The starting design is a nanobody against a SpoIIAA-like protein from an unclassified Syntrophorhabdus, and it meets the target with all three CDRs. All structures and binding outcomes here come from computation, and none has been measured. Residues are numbered sequentially along each chain, not by an antibody scheme.

Target: MGVILQQEEDNVRVLRVEGILRKSEFDAVIKPEAEQWGPQTRVRLLVLAEGFQGWERSEEWGDISFILKYGDRIDRIAIVADQKWETELLIFAAAGLRRAPVKFFPLRQIGSARAWLREKG

Starting nanobody: QVKLQQSGGGLVQPGGSLRLSCAASESISDVLTAGWYRQAPGNQRELVATIFLGRLIKYADSVKGRFTISRDNAKNTVYLQMNNLEPGDTAVYYCNLKKYPDETSYEDYWGQGTQVTVSS

Structure prediction before any mutation:
């Protein structure tokens, strides 16, 4: 079970999540990437969560310092996951963001997610 | 296994207030979500308000500024304070509680439903 972050063309980052999302694994992937972002960096995030099974129990999920510092560098988030997680994933991804739209796509609509993520603006 | 007992609904005039309660048979201090949904006749069930990961609160756009979700961990009770009610708020309201998953289970519990009617 794991979290993998990959860069695709230009400003796109793909976060793959499978199984129960653990805070330490999430931070180990996301923080080093975000620390490379300069003040002018703008990225679009695709979250692919086909085998996602929820969040681990952790008091550390309350720490939003990362989002407060780097959230302005994220222009859009597209989430592809099982529909049963839509509400929670939308809340999680939008926490601490000021202006970035977050959109949810069912598993079979990954093509639509990628298209939306690449739209101008 | 967890039982959710709802109370507090009823008939109210537009502009009025109600408080819904949802008492759990087990501790609610450490759950993935605690929240409220509603369903009007002919519509799909929709999120009204939820507390996620113990601290992240989300409201439906239609109720922002009018409704407030809260909880009392000592009483194992989740509340929905509904102010400035409108006819469009008429629905059956359901409380929902989701426990953290483990490797073998995912548990999602619903209350029995409470009718809220806002008369025009």
């Amino acid at each position: 079970m794991g979290v993998i972050l990959q860069q695709e063309e230009d400003n796109v980052r793909v976060l793959r999540v499978e199984g129960i999302l653990r805070k330490s694994e999430f931070d180990a992937v996301i923080k080093p990437e975000a620390e490379q972002w300069g003040p002018q960096t703008r990225v679009r995030l695709l979250v692919l969560a086909e085998g996602f099974q929820g969040w681990e129990r952790s008091e550390e999920w309350g720490d939003i310092s990362f989002i407060l510092k780097y959230g302005d560098r994220i222009d859009r988030i597209a989430i592809v996951a099982d529909q049963k997680w839509e509400t929670e994933l939308l809340i999680f991804a939008a926490a601490g963001l000021r202006r970035a739209p977050v959109k949810f796509f069912p598993l079979r609509q990954i093509g639509s997610a990628r298209a939306w993520l690449r739209e101008k603006g | 296994q967890v039982k959710l007992q709802q109370s507090g609904g009823g008939l109210v005039q537009p502009g009025g207030s109600l408080r819904l309660s949802c008492a759990a048979s087990e501790s609610i201090s450490d759950v993935l979500t605690a929240g409220w949904y509603r369903q009007a006749p002919g519509n799909q069930r929709e999120l009204v308000a939820t507390i996620f990961l113990g601290r992240l609160i989300k409201y439906a756009d239609s109720v922002k500024g009018r409704f407030t979700i809260s909880r009392d961990n000592a009483k194992n009770t989740v509340y929905l304070q509904m102010n400035n009610l409108e006819p469009g708020d008429t629905a059956v309201y359901y409380c929902n509680l989701k426990k953290y998953p483990d490797e073998t289970s995912y548990e999602d519990y619903w209350g029995q439903g409470t009718q809220v009617t806002v008369s025009s």

In CDR2, F52 lies against the target's loop residue W55 and helical E88, I91 and F92. Beside it, L53 meets target W55, W61 and F92, while the nanobody's R55, L56 and K58 reach target G62, A95 and I91, respectively. In CDR1, D30 forms a salt bridge with target R57, and L32 touches target W55 and W85. CDR3 pairs K98 with target E88, rests Y100 on target E56 and R57, and sets Y106 against target W85.

The first mutant, D30→Y with F52→S, is predicted to diminish binding sharply. No reliable pose emerges, so its contacts are unknown. It removes both the charge that paired with target R57 and a large hydrophobic side chain, and either loss could be responsible.

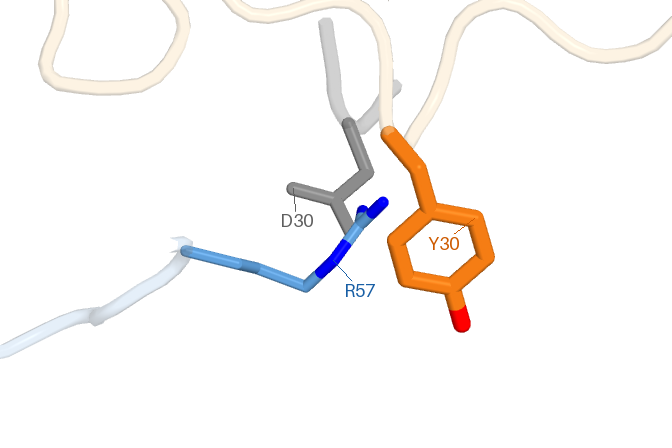
D30→Y near target R57, with the mutant laid onto the earlier pose; in close-ups, old side chains are gray, new ones orange and target residues blue. Here and below, any dashes link polar atoms that lie close in one sampled model; only those that persist from model to model count as bonds in the text.

D30→K with P101→M is predicted to diminish binding. The salt bridge to target R57 gives way to a glancing contact between like charges, a plausible cost. In CDR3, P101 only grazed the target and methionine finds no steady partner, though its share of the loss is unknown.

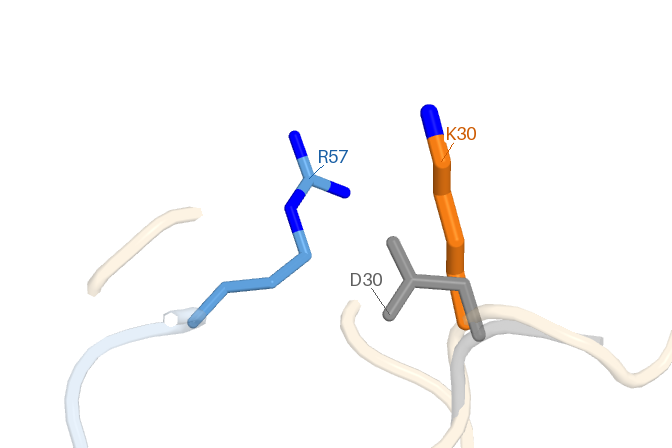
D30→K beside target R57.

F52→L alone is predicted to boost binding. Leucine keeps the contacts with target E88, I91 and F92 but lets go of W55. The nanobody's L56 now reaches target F92, and Y100 hydrogen-bonds to the target's W55 backbone, although K98 loses its salt bridge and D30 and T33 lose contacts. A smaller hydrophobic residue may let its neighbours settle better. This becomes the best design so far.

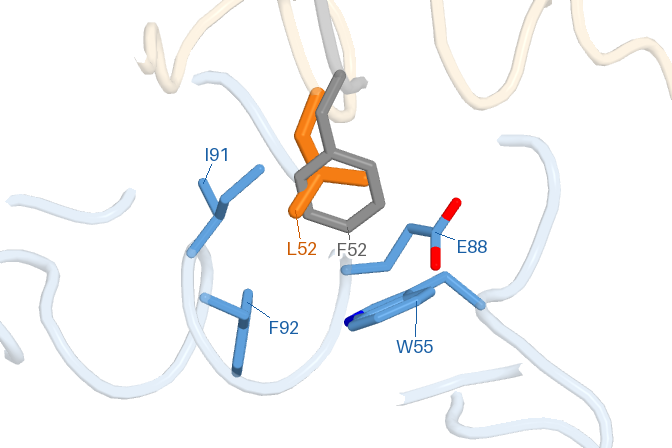
F52→L among target W55, E88, I91 and F92.

Y106→I leaves predicted binding about the same and is not kept. Isoleucine touches target W85 as tyrosine did, so the ring seems dispensable. Elsewhere, gains and losses may cancel: K98 regains its salt bridge to target E88, while E103 loses one to target R22.

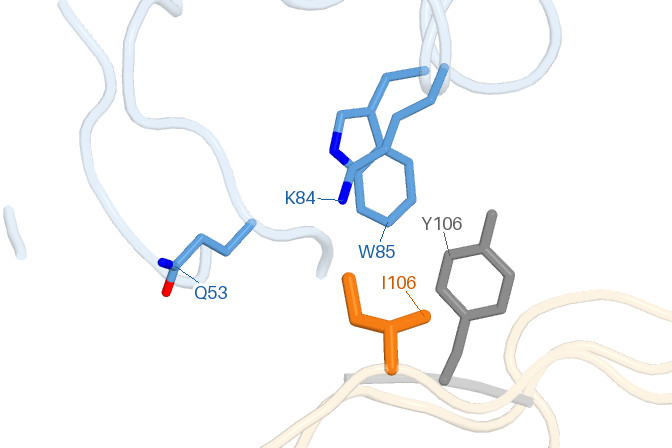
Y106→I with target Q53, K84 and W85.

Combining K58→L and Y100→L is predicted to diminish binding greatly. The pose shifts, and L100 lies on target W85, without tyrosine's hydrogen bonds to target W55 and R57. L58 still touches target I91 and adds A94. Losing the CDR3 hold on the target loop may explain the shift, but the substitutions are not separated.

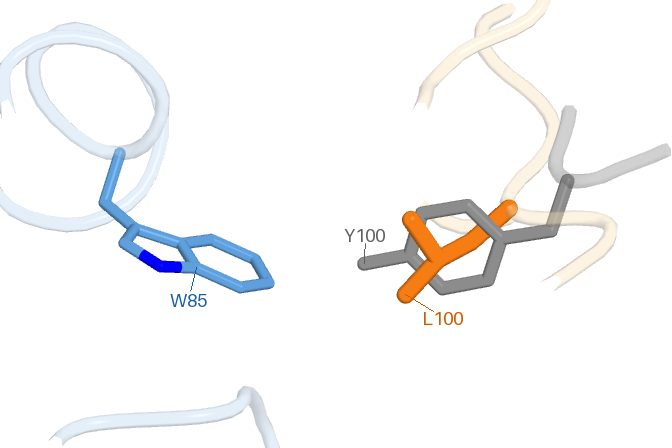
Y100→L near target W85, with the old binder laid onto the new pose.

A large drop in binding is also predicted for D30→G with K58→V. Position 30 only brushes target R57 before and after, and valine keeps lysine's contact with target I91. The nanobody's R55 loses its hydrogen bond to the target's G62 backbone, but other contacts form, so the contacts do not explain a loss this large.

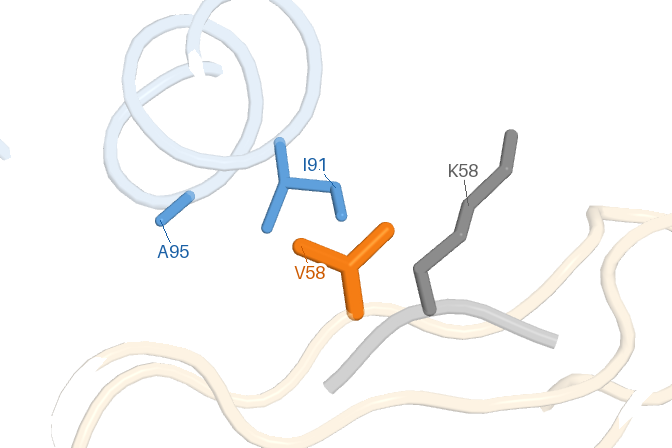
K58→V with target I91 and A95.

Y100→W together with P101→V is predicted to boost binding. Tryptophan keeps the hydrogen bond to the target's W55 backbone and spreads across target W55, E56 and R57, while the nanobody's T104 gains target I20. V101 has no steady contact. The broader ring is the likelier contributor, though replacing proline could also reshape CDR3. Both substitutions enter the best design so far.

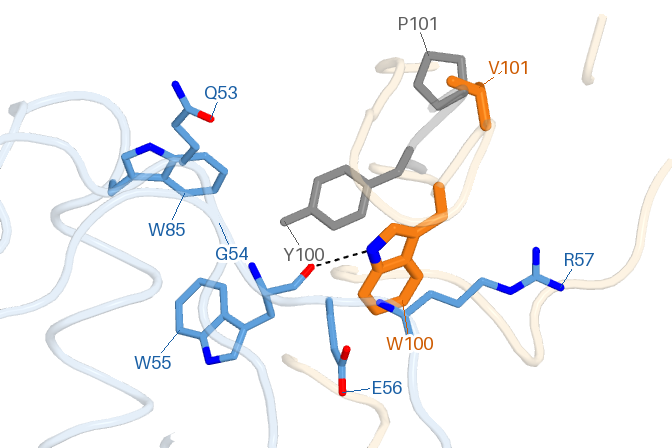
Y100→W and P101→V with target Q53, G54, W55, E56, R57 and W85.

The mutant carrying V31→I and L52→F is predicted to diminish binding substantially. Neither residue at 31 engages the target steadily. Phenylalanine at 52 reaches target W55 again, but L53 loses that same tryptophan and L56 loses target F92, which suggests the ring crowds its CDR2 neighbours.

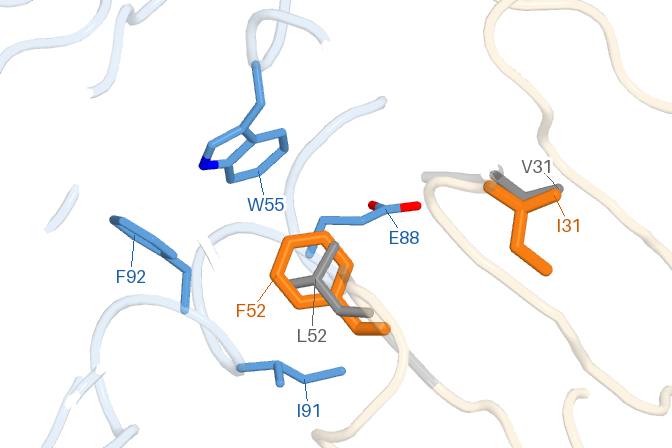
L52→F and V31→I with target W55, E88, I91 and F92.

With L32→F and L53→W, predicted binding is greatly diminished. Both rings keep the leucines' partners, and F32 adds target E88. However, L52 loses target E88, L56 loses target F92, and D30 slips from target R57. Two enlargements around target W55 may be more than the site can hold.

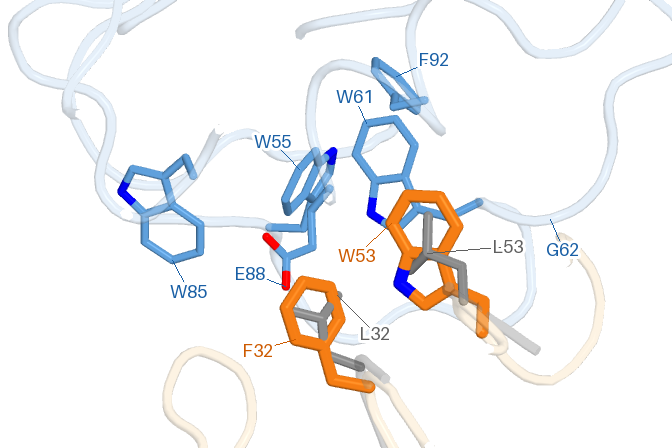
L53→W and L32→F with target W55, W61, G62, W85, E88 and F92.

T104→V makes no appreciable difference to predicted binding. Valine is nearly the same shape as threonine and touches target I20 just as it did, so the hydroxyl appears to matter little. Threonine stays.

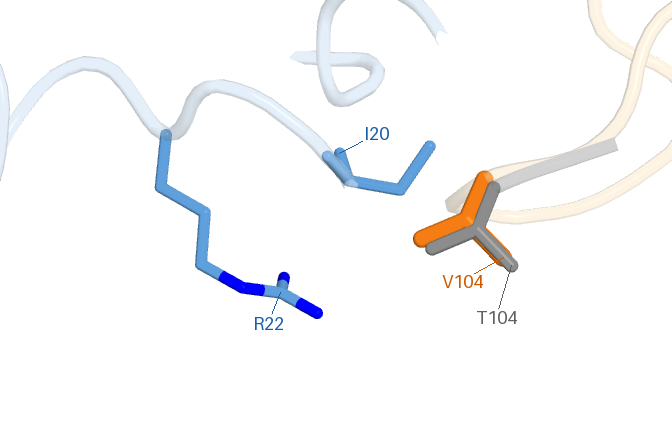
T104→V near target I20 and R22.

Pairing L32→K with L56→F is predicted to diminish binding. Lysine trades hydrophobic contact with target W55 and W85 for a salt bridge to target E88, while F56 keeps leucine's partners, target I64, F92 and A95. W100 also loses its backbone hydrogen bond to the target. The new charge pair may not repay the lost packing, though the bulk at 56 could contribute.

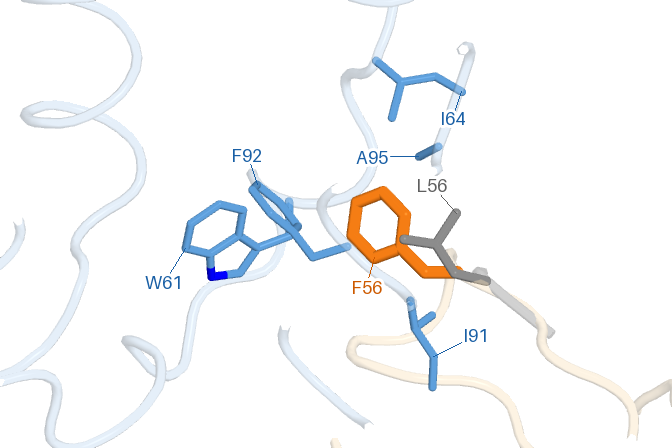
L56→F with target W61, I64, I91, F92 and A95.

For E103→H, predicted binding is essentially unchanged, and glutamate stays. The hydrogen bond to target R57 runs from backbone to backbone and survives the swap, which probably explains the tolerance.

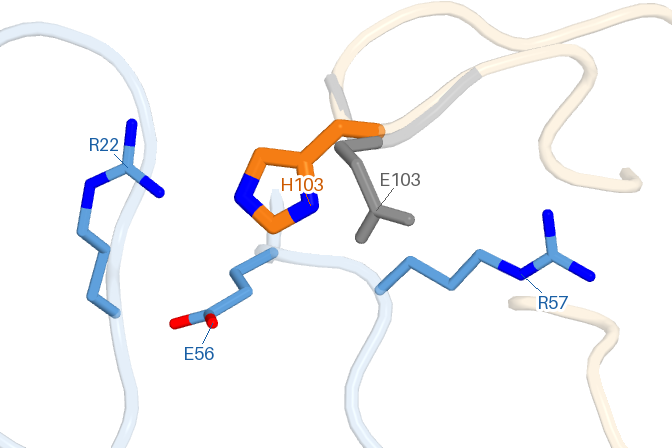
E103→H near target R22, E56 and R57.

L53→F with Y106→I is predicted to boost binding. Phenylalanine meets the same target W55, W61 and F92 as leucine, and may fill this aromatic cluster more fully. I106 only skims target W55 and W85, giving up tyrosine's hydrogen bond to the W55 backbone. Since Y106→I was neutral earlier, F53 is the likelier cause, although CDR3 has changed since then. The pair is carried into the best design so far.

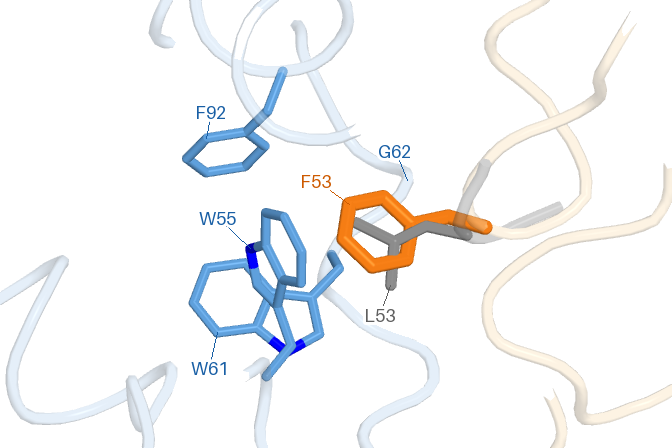
L53→F among target W55, W61, G62 and F92.

L32→R with F53→Y is predicted to diminish binding severely. The mutant cannot be placed with confidence. It puts a charge where leucine touched target W55 and a hydroxyl where phenylalanine met target W55, W61 and F92. Either could be costly to bury against these rings.

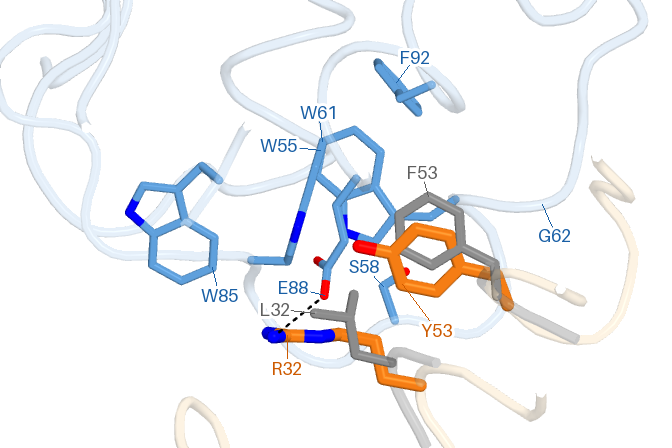
F53→Y and L32→R with target W55, S58, W61, G62, W85, E88 and F92.

On its own, L52→F is predicted to diminish binding strongly. The ring adds target W55 to leucine's contacts, while L56 loses target A95. That small change hardly accounts for the size of the loss, but the single substitution ties it to position 52 and fits the earlier suggestion of crowding.

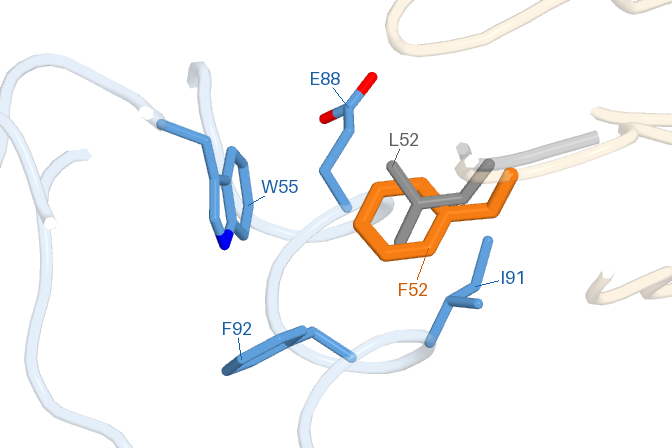
L52→F against target W55, E88, I91 and F92.

W100→K is predicted to diminish binding steeply. It yields no dependable pose. Tryptophan covered target W55, E56 and R57 and hydrogen-bonded to the W55 backbone. Lysine offers no comparable flat surface and would bring a positive charge near target R57, so the loss plausibly reflects a missing anchor.

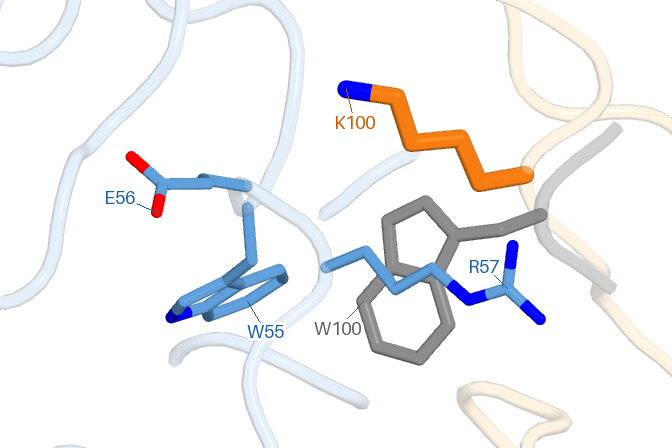
W100→K near target W55, E56 and R57, with the mutant laid onto the earlier pose.

The best design overall carries F52→L, L53→F, Y100→W, P101→V and Y106→I. It has a confidently modelled interface and is predicted to bind far better than the starting nanobody.

Final nanobody: QVKLQQSGGGLVQPGGSLRLSCAASESISDVLTAGWYRQAPGNQRELVATILFGRLIKYADSVKGRFTISRDNAKNTVYLQMNNLEPGDTAVYYCNLKKWVDETSIEDYWGQGTQVTVSS

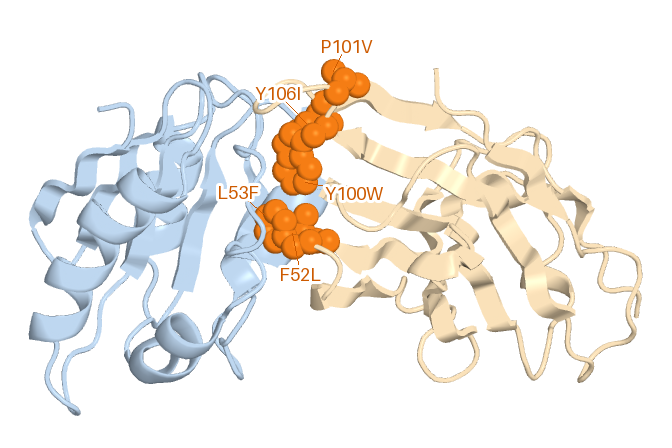
The whole final complex, with the target pale blue, the binder pale orange and side chains that differ from the start shown as orange spheres.

Against this target, the predictions favor a closely fitted hydrophobic CDR2 and an aromatic anchor in CDR3. Position 52 is best served by leucine against the target's helical E88, I91 and F92, where phenylalanine does worse despite touching more residues. Position 53 suits phenylalanine among target W55, W61 and F92. Tryptophan and tyrosine there fare badly, though each came with a change at 32. Position 100 favors a large ring that can donate a hydrogen bond, with tryptophan lying along the target's W55 to R57 loop. Avoid lysine there, and treat leucine with caution.

Around this core, the predictions support keeping leucines at 32 and 56, aspartate at 30 opposite target R57, and lysine at 58 beside target I91. That evidence is weaker, because each was replaced only alongside another substitution. CDR3 positions 103, 104 and 106 accept the alternatives tried. Above all, avoid crowding CDR2 or placing charged side chains against the target's aromatic patch.